The surface that this nanobody covers on its target, a DUF5318 domain-containing protein from Actinomycetes, is made of strands bearing aromatic side chains, bordered by helices and loops that carry several acidic residues. All structures and changes in binding described here are computed, and none has been measured.

Target sequence: MRTQRGLVDYALQRRALLAEVRSGRAGIDDVCDASPYLLRAAKFHGVATDVVCPMCRKEPLTHVYWVYGDEIKHMAGSARVPDELEAMAGTFGEFSVYQVEVCRTCSWNHLVAAFVMGKKGEAAPRRRRAVK

Starting nanobody sequence: DVQLVESGGGLVQPGGSLRLSCAASGFTFSFYLMGWFRQAPGKEREFIGAIAFPGASTWYAYSEKGRFTISRDNSKNTLYLQMNSLRPEDTAVYYCAAGRNADRSGSTVKYWGQGTLVTVSS

Residues are numbered sequentially along each chain, without an antibody numbering scheme. Each round is compared with the baseline, the best design up to that point.

## Round 1: P54D

P54D, in CDR2, is far superior by the score and becomes the baseline. Proline only grazes target Q13, and aspartate only grazes Y10 and Q13. The pose shifts, however: binder S57 gains a hydrogen bond to target Y10, and binder F47 and N101 settle against target Y68 and V100, while some other contacts go. The benefit may come from this repositioning.

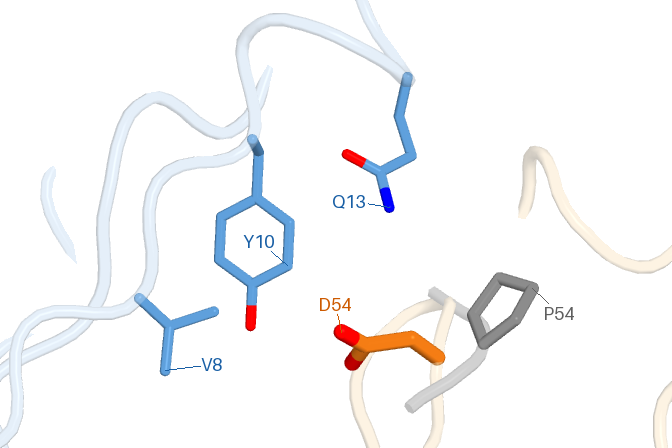
P54D near target V8, Y10 and Q13, with the old side chain gray, the new one orange and target residues blue. These views use one predicted model apiece and draw its polar contacts as dashes; the discussion ignores those that don't recur across predictions.

## Round 2: S57L+R100D

With S57L+R100D, the nanobody is expected to be a much weaker binder. In the baseline, CDR2's S57 bonds to target Y10, while CDR3's R100 forms a salt bridge with target D33 and hydrogen bonds to the backbone of D30 and N109. The variant has no reliable pose, but an aspartate would plausibly be repelled by this acidic patch.

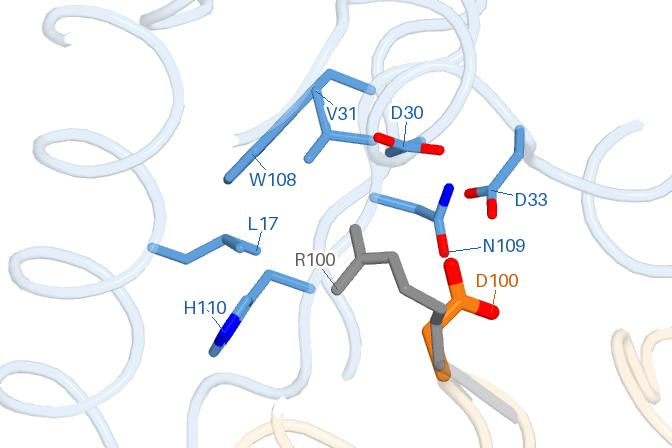
R100D, laid onto the earlier pose, near target D30, D33 and N109.

## Round 3: R100Y

R100Y alone is far inferior by the score. The variant cannot be placed with confidence. Tyrosine lacks arginine's positive charge and flexibility, which probably suit target D30 and D33.

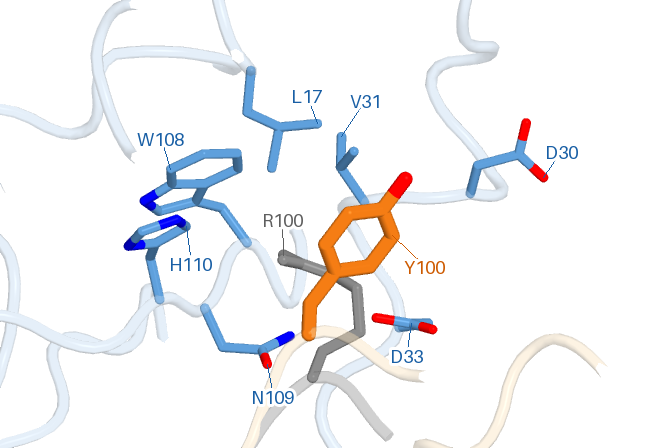
R100Y among target D30, V31, D33 and N109.

## Round 4: F31T+A102F

F31T+A102F scores about level with the baseline, which stays. In CDR1, F31 lies against target helix residues A16, L17 and E20, whereas threonine only brushes L17. In CDR3, the backbone bonding of position 102 moves from target W66 to Y68 and Y98. The shifted pose adds bonds to target G69 and D70, so gains may offset losses.

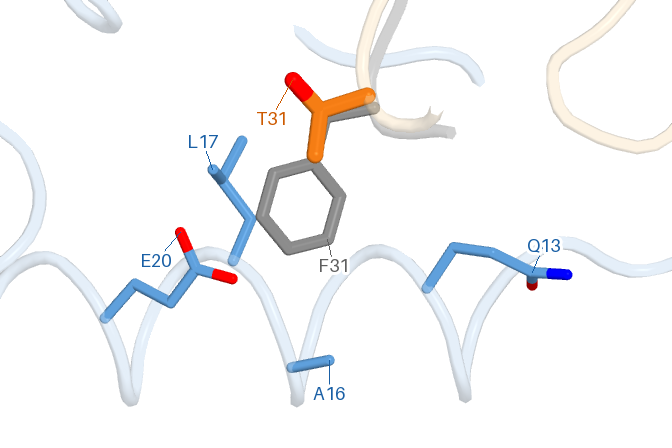
F31T beside target A16, L17 and E20.

## Round 5: S57I

A weaker binder is expected from S57I. Serine bonds to target Y10 and rests against Y98; isoleucine instead touches V8, in a shifted pose. The new hydrophobic contact apparently does not repay the loss of the small hydroxyl side chain.

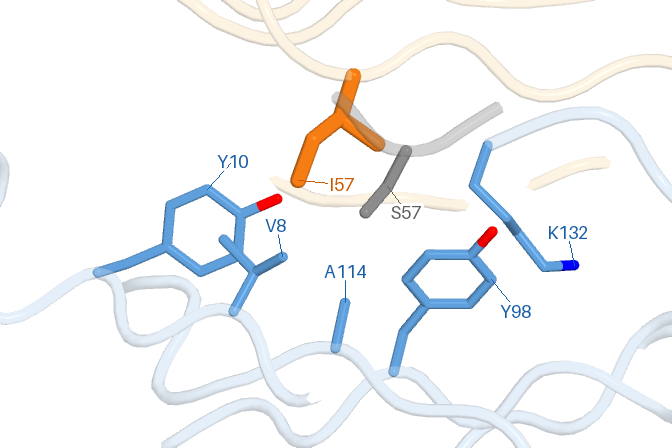
S57I with target V8, Y10 and Y98.

## Round 6: S57V+K110H

S57V+K110H is inferior by the score. Valine meets target V8, Y98 and A114 but cannot make serine's bond to Y10. In CDR3, histidine hydrogen-bonds to target D33 and the D30 backbone, without lysine's salt bridges to those residues. Either loss could matter.

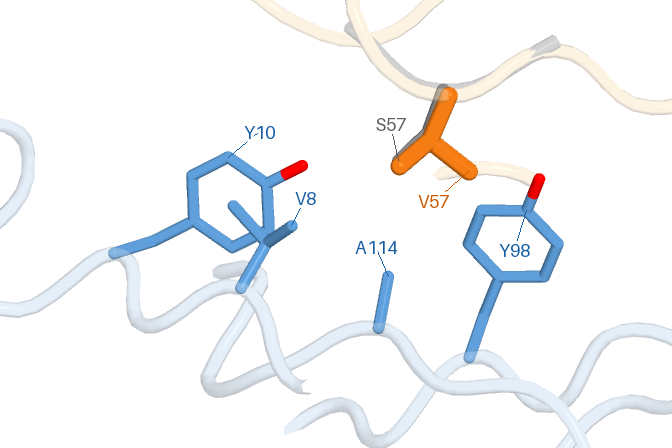
S57V with target V8, Y10, Y98 and A114.

## Round 7: S57L+N101P

The pair S57L+N101P is expected to give a much weaker binder. Baseline N101, in CDR3, nestles against target L38, V100 and N109 and hydrogen-bonds to N109. Proline cannot make that side-chain bond and may distort the loop, while leucine removes the hydroxyl at 57. With no dependable pose, these remain inferences.

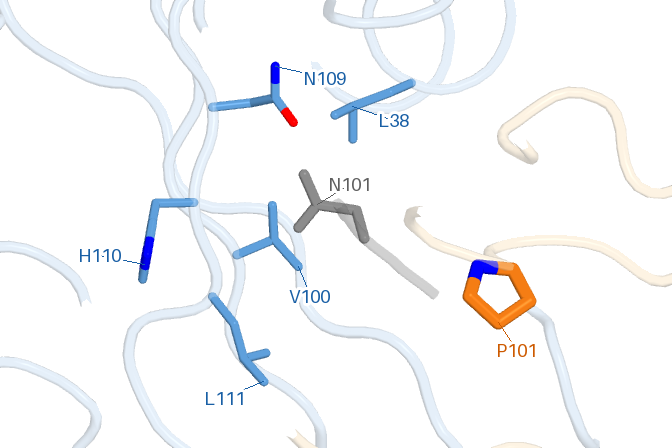
N101P, laid onto the earlier pose, near target L38, V100 and N109.

## Round 8: W59L+R100I

By the score, W59L+R100I is far inferior. It replaces the CDR2 tryptophan lying against target Y68 and Y98, along with the arginine paired with target D33. No trustworthy pose emerges, and given round 3, losing arginine may be explanation enough.

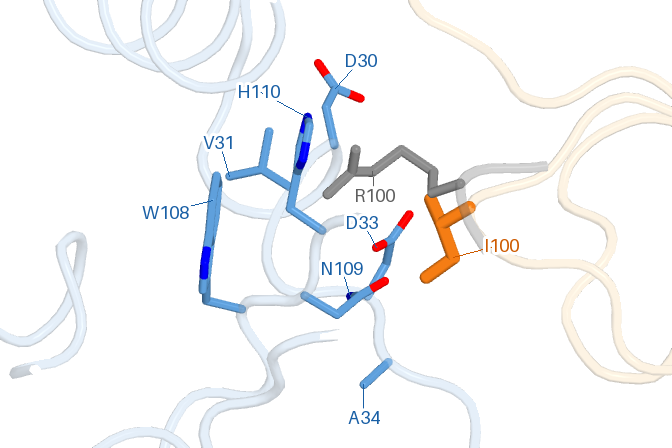
R100I, laid onto the earlier pose, near target D30, D33 and N109.

## Round 9: T58L+W59T

T58L+W59T, both in CDR2, leaves the score about unchanged and is not kept. Position 58 loses its backbone bond to target Y98, and T59 only skims Y98 where tryptophan covered Y68 and Y98. As the pose shifts, binder A102 and R104 take up contact with these tyrosines, which may compensate.

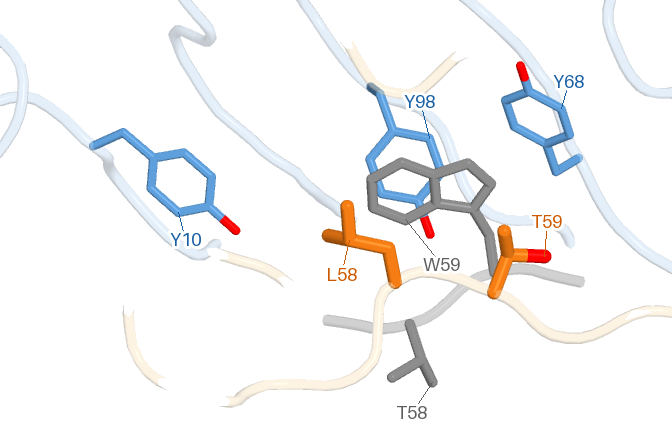
T58L+W59T near target Y10, Y68 and Y98.

## Round 10: A52M+R100N

A52M+R100N is expected to be a far weaker binder. In CDR2, A52 sits against target Y10, where methionine might be crowded, and asparagine at 100 cannot form the salt bridge to target D33. The pose is too uncertain to check either idea.

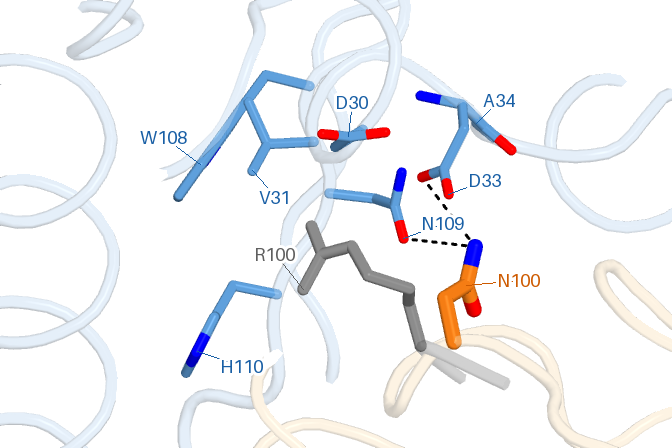
R100N near target D30, D33 and N109.

## Round 11: A102T

A102T makes little difference to the score, so alanine stays. Both residues bond to target W66 through their backbone, a contact that needs no particular side chain.

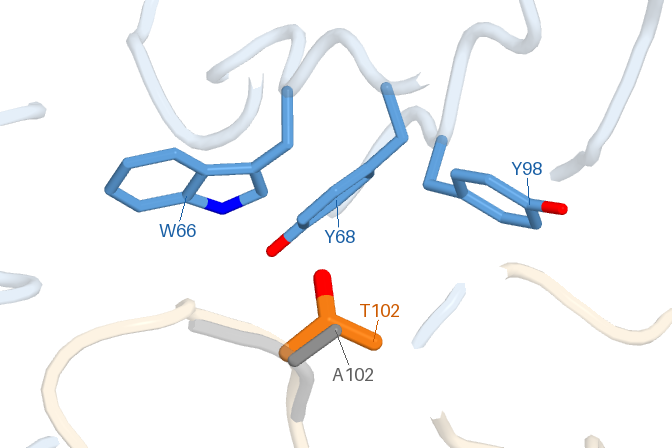
A102T beside target W66, Y68 and Y98.

## Round 12: R100H

The R100H variant is inferior by the score. Histidine stays near target D30, D33 and N109 but makes only glancing contact, without arginine's salt bridge or hydrogen bonds. Neighbouring binder N101 also loses its bond to N109. Histidine is probably too short and too weakly charged for this site.

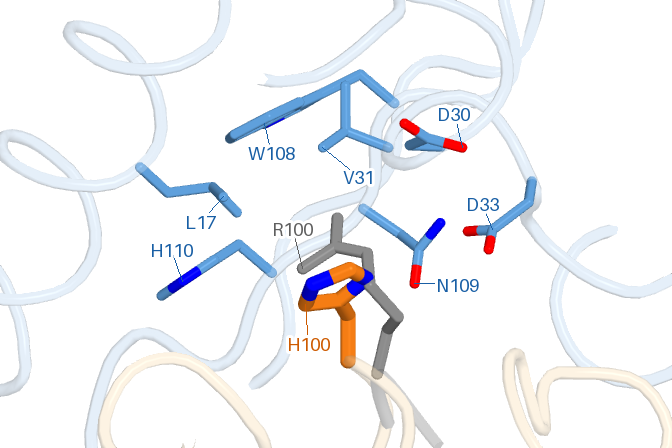
R100H among target L17, D30, D33 and N109.

## Round 13: A102K

A102K is expected to make a weaker binder. Lysine keeps the backbone bond to target W66, bonds to Y68 and lies along Y68 and Y98. But the pose shifts, and binder F47, S57 and W59 lose contacts with those same tyrosines, suggesting that lysine gains at its neighbours' expense.

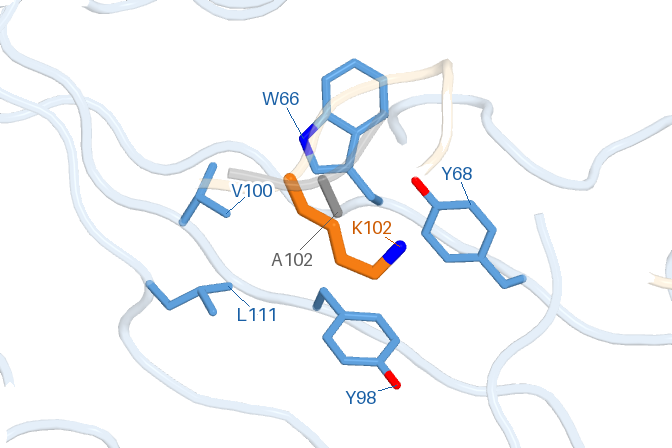
A102K with target W66, Y68 and Y98.

## Round 14: A56L+R104Q

A56L+R104Q is superior by the score, and both substitutions are carried forward. Position 56, in CDR2, has no lasting target contact before or after. In CDR3, glutamine retains arginine's contacts with target A76 and G77, and adds packing and a backbone bond with Y68. This points to Q104, although neither substitution is tested alone.

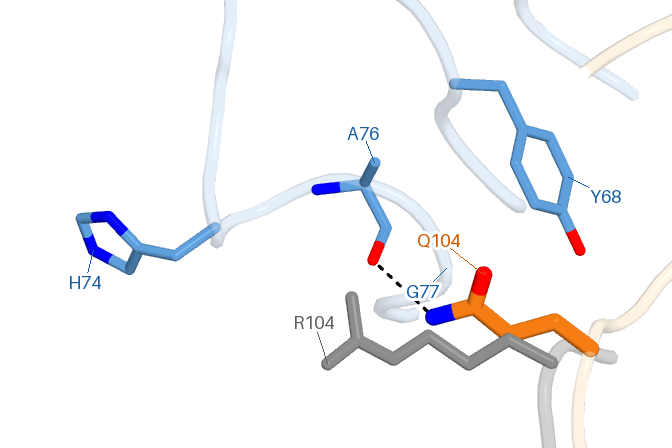
R104Q near target Y68, A76 and G77.

## Round 15: F31Y+A102G

Against the new baseline, F31Y+A102G is far inferior by the score. Tyrosine covers target A16, L17 and E20 as phenylalanine does, and glycine keeps a backbone bond to target Y68 while losing alanine's contact with Y98. Such small changes do not explain the large drop, though glycine may loosen CDR3.

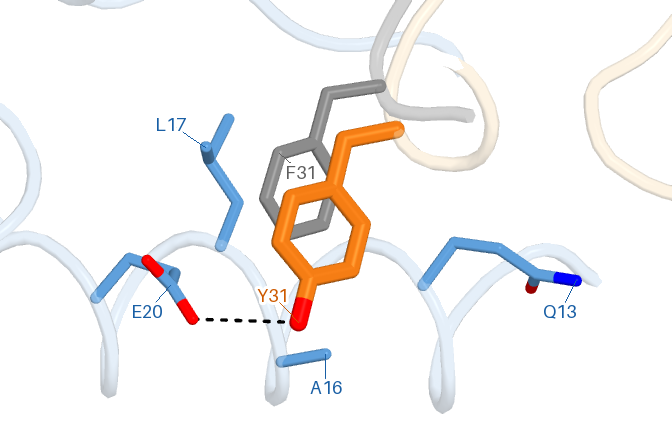
F31Y beside target A16, L17 and E20.

## Round 16: A102M+T108N

A102M+T108N, both in CDR3, is expected to be a much stronger binder and becomes the baseline. T108 simply rests against target S35 and Y37, whereas asparagine hydrogen-bonds to the backbone of D33 and S35 and to the S35 side chain. Methionine gives up alanine's contacts with target Y68 and Y98 and holds no others.

Elsewhere, binder D54 gains a bond to target Y10, and binder R100 loses its D33 salt bridge and N109 bond while meeting target L17. The amide of N108 seems well matched to the polar target loop, but its share of the gain is not isolated.

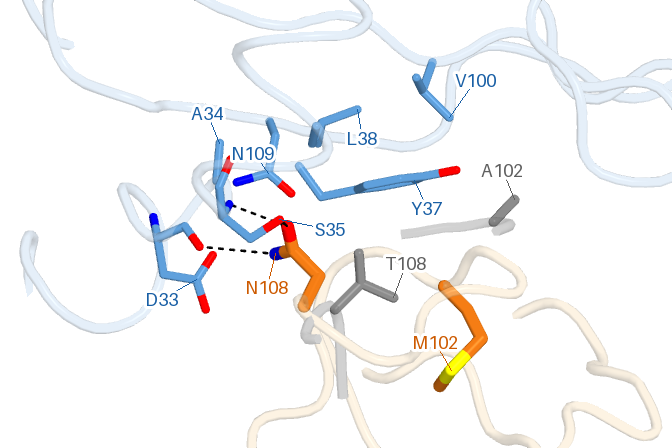
A102M+T108N with target D33, A34, S35 and Y37.

## Round 17: N101F+S107H

N101F+S107H comes out far inferior by the score. Phenylalanine reaches more of the target, including W66, Y98 and L111, but forfeits the bond to N109. Also in CDR3, histidine trades serine's bond to target S35 for contact with Y37. The pose shifts and binder F47, A52 and F53 lose contacts, so the added bulk may displace the nanobody.

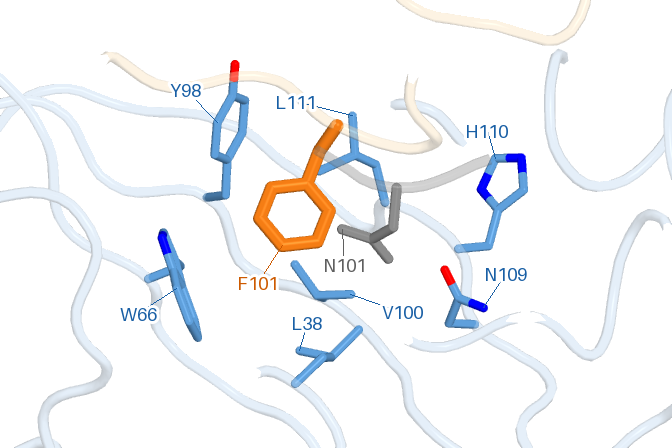
N101F among target L38, W66, Y98, V100 and N109.

## Round 18: N101P+N108T

For N101P+N108T, a much weaker binder is expected. Proline touches target W66 and threonine touches Y37, replacing the asparagines' hydrogen bonds to target N109, D33 and S35. The pose shifts, drawing binder F31 away from target A16 and E20. Losing these polar anchors is a likely cause.

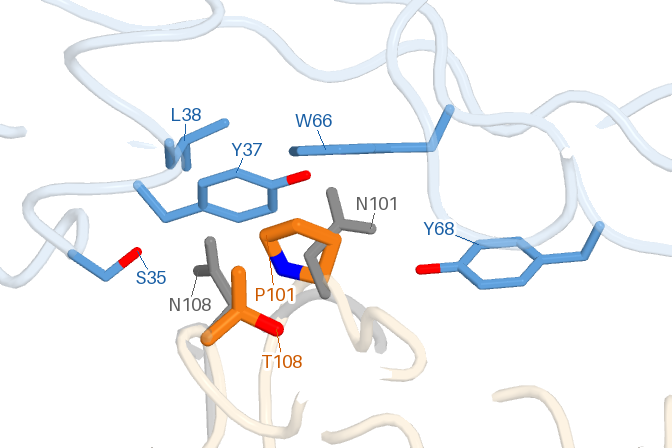
N101P+N108T, with the old binder laid onto the new pose, near target S35, Y37 and W66.

## The best design and what the target favors

The best design is that of round 16, carrying P54D+A56L+A102M+R104Q+T108N. It is far superior to the start by the score, and its interface is predicted with confidence.

Final sequence: DVQLVESGGGLVQPGGSLRLSCAASGFTFSFYLMGWFRQAPGKEREFIGAIAFDGLSTWYAYSEKGRFTISRDNSKNTLYLQMNSLRPEDTAVYYCAAGRNMDQSGSNVKYWGQGTLVTVSS

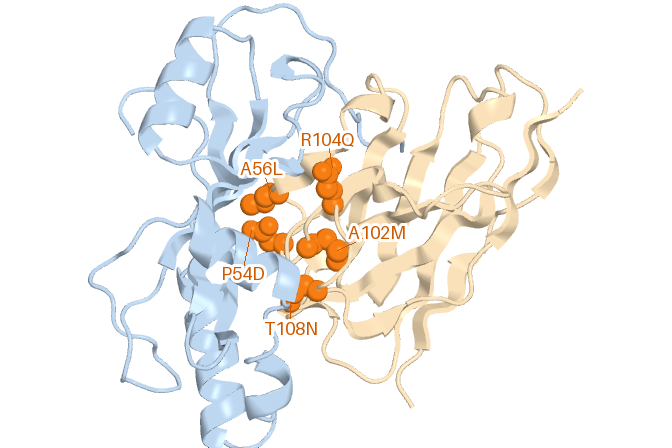
The whole final complex, with the target pale blue, the binder pale orange and side chains that differ from the start as orange spheres.

The predictions favor a polar CDR3. Binder N108 and S107 bond to the target loop around S35, N101 bonds to target N109, and Q104 reaches target Y68 and G77. Binder R100 and K110 bring positive charge to the acidic patch around target D30. Every variant lacking R100 scores lower, although its salt bridge to target D33 is absent from the best design.

In CDR2, the predictions favor small polar residues, D54 and S57, that bond to target Y10. Aromatic residues supply much of the packing: binder F31 on the target helix, F53 near target Y10 and H110, and F47 and W59 on target Y68. Binder F31 and W59 can each be replaced at little cost in one paired variant, and position 102 accepts several side chains.

The predictions disfavor replacing R100, aliphatic residues at binder position 57, and lysine at 102. On the evidence of paired substitutions only, they also disfavor proline or phenylalanine at 101, and F31Y together with A102G. Extra packing is generally a poor trade here when it costs a well-placed hydrogen bond.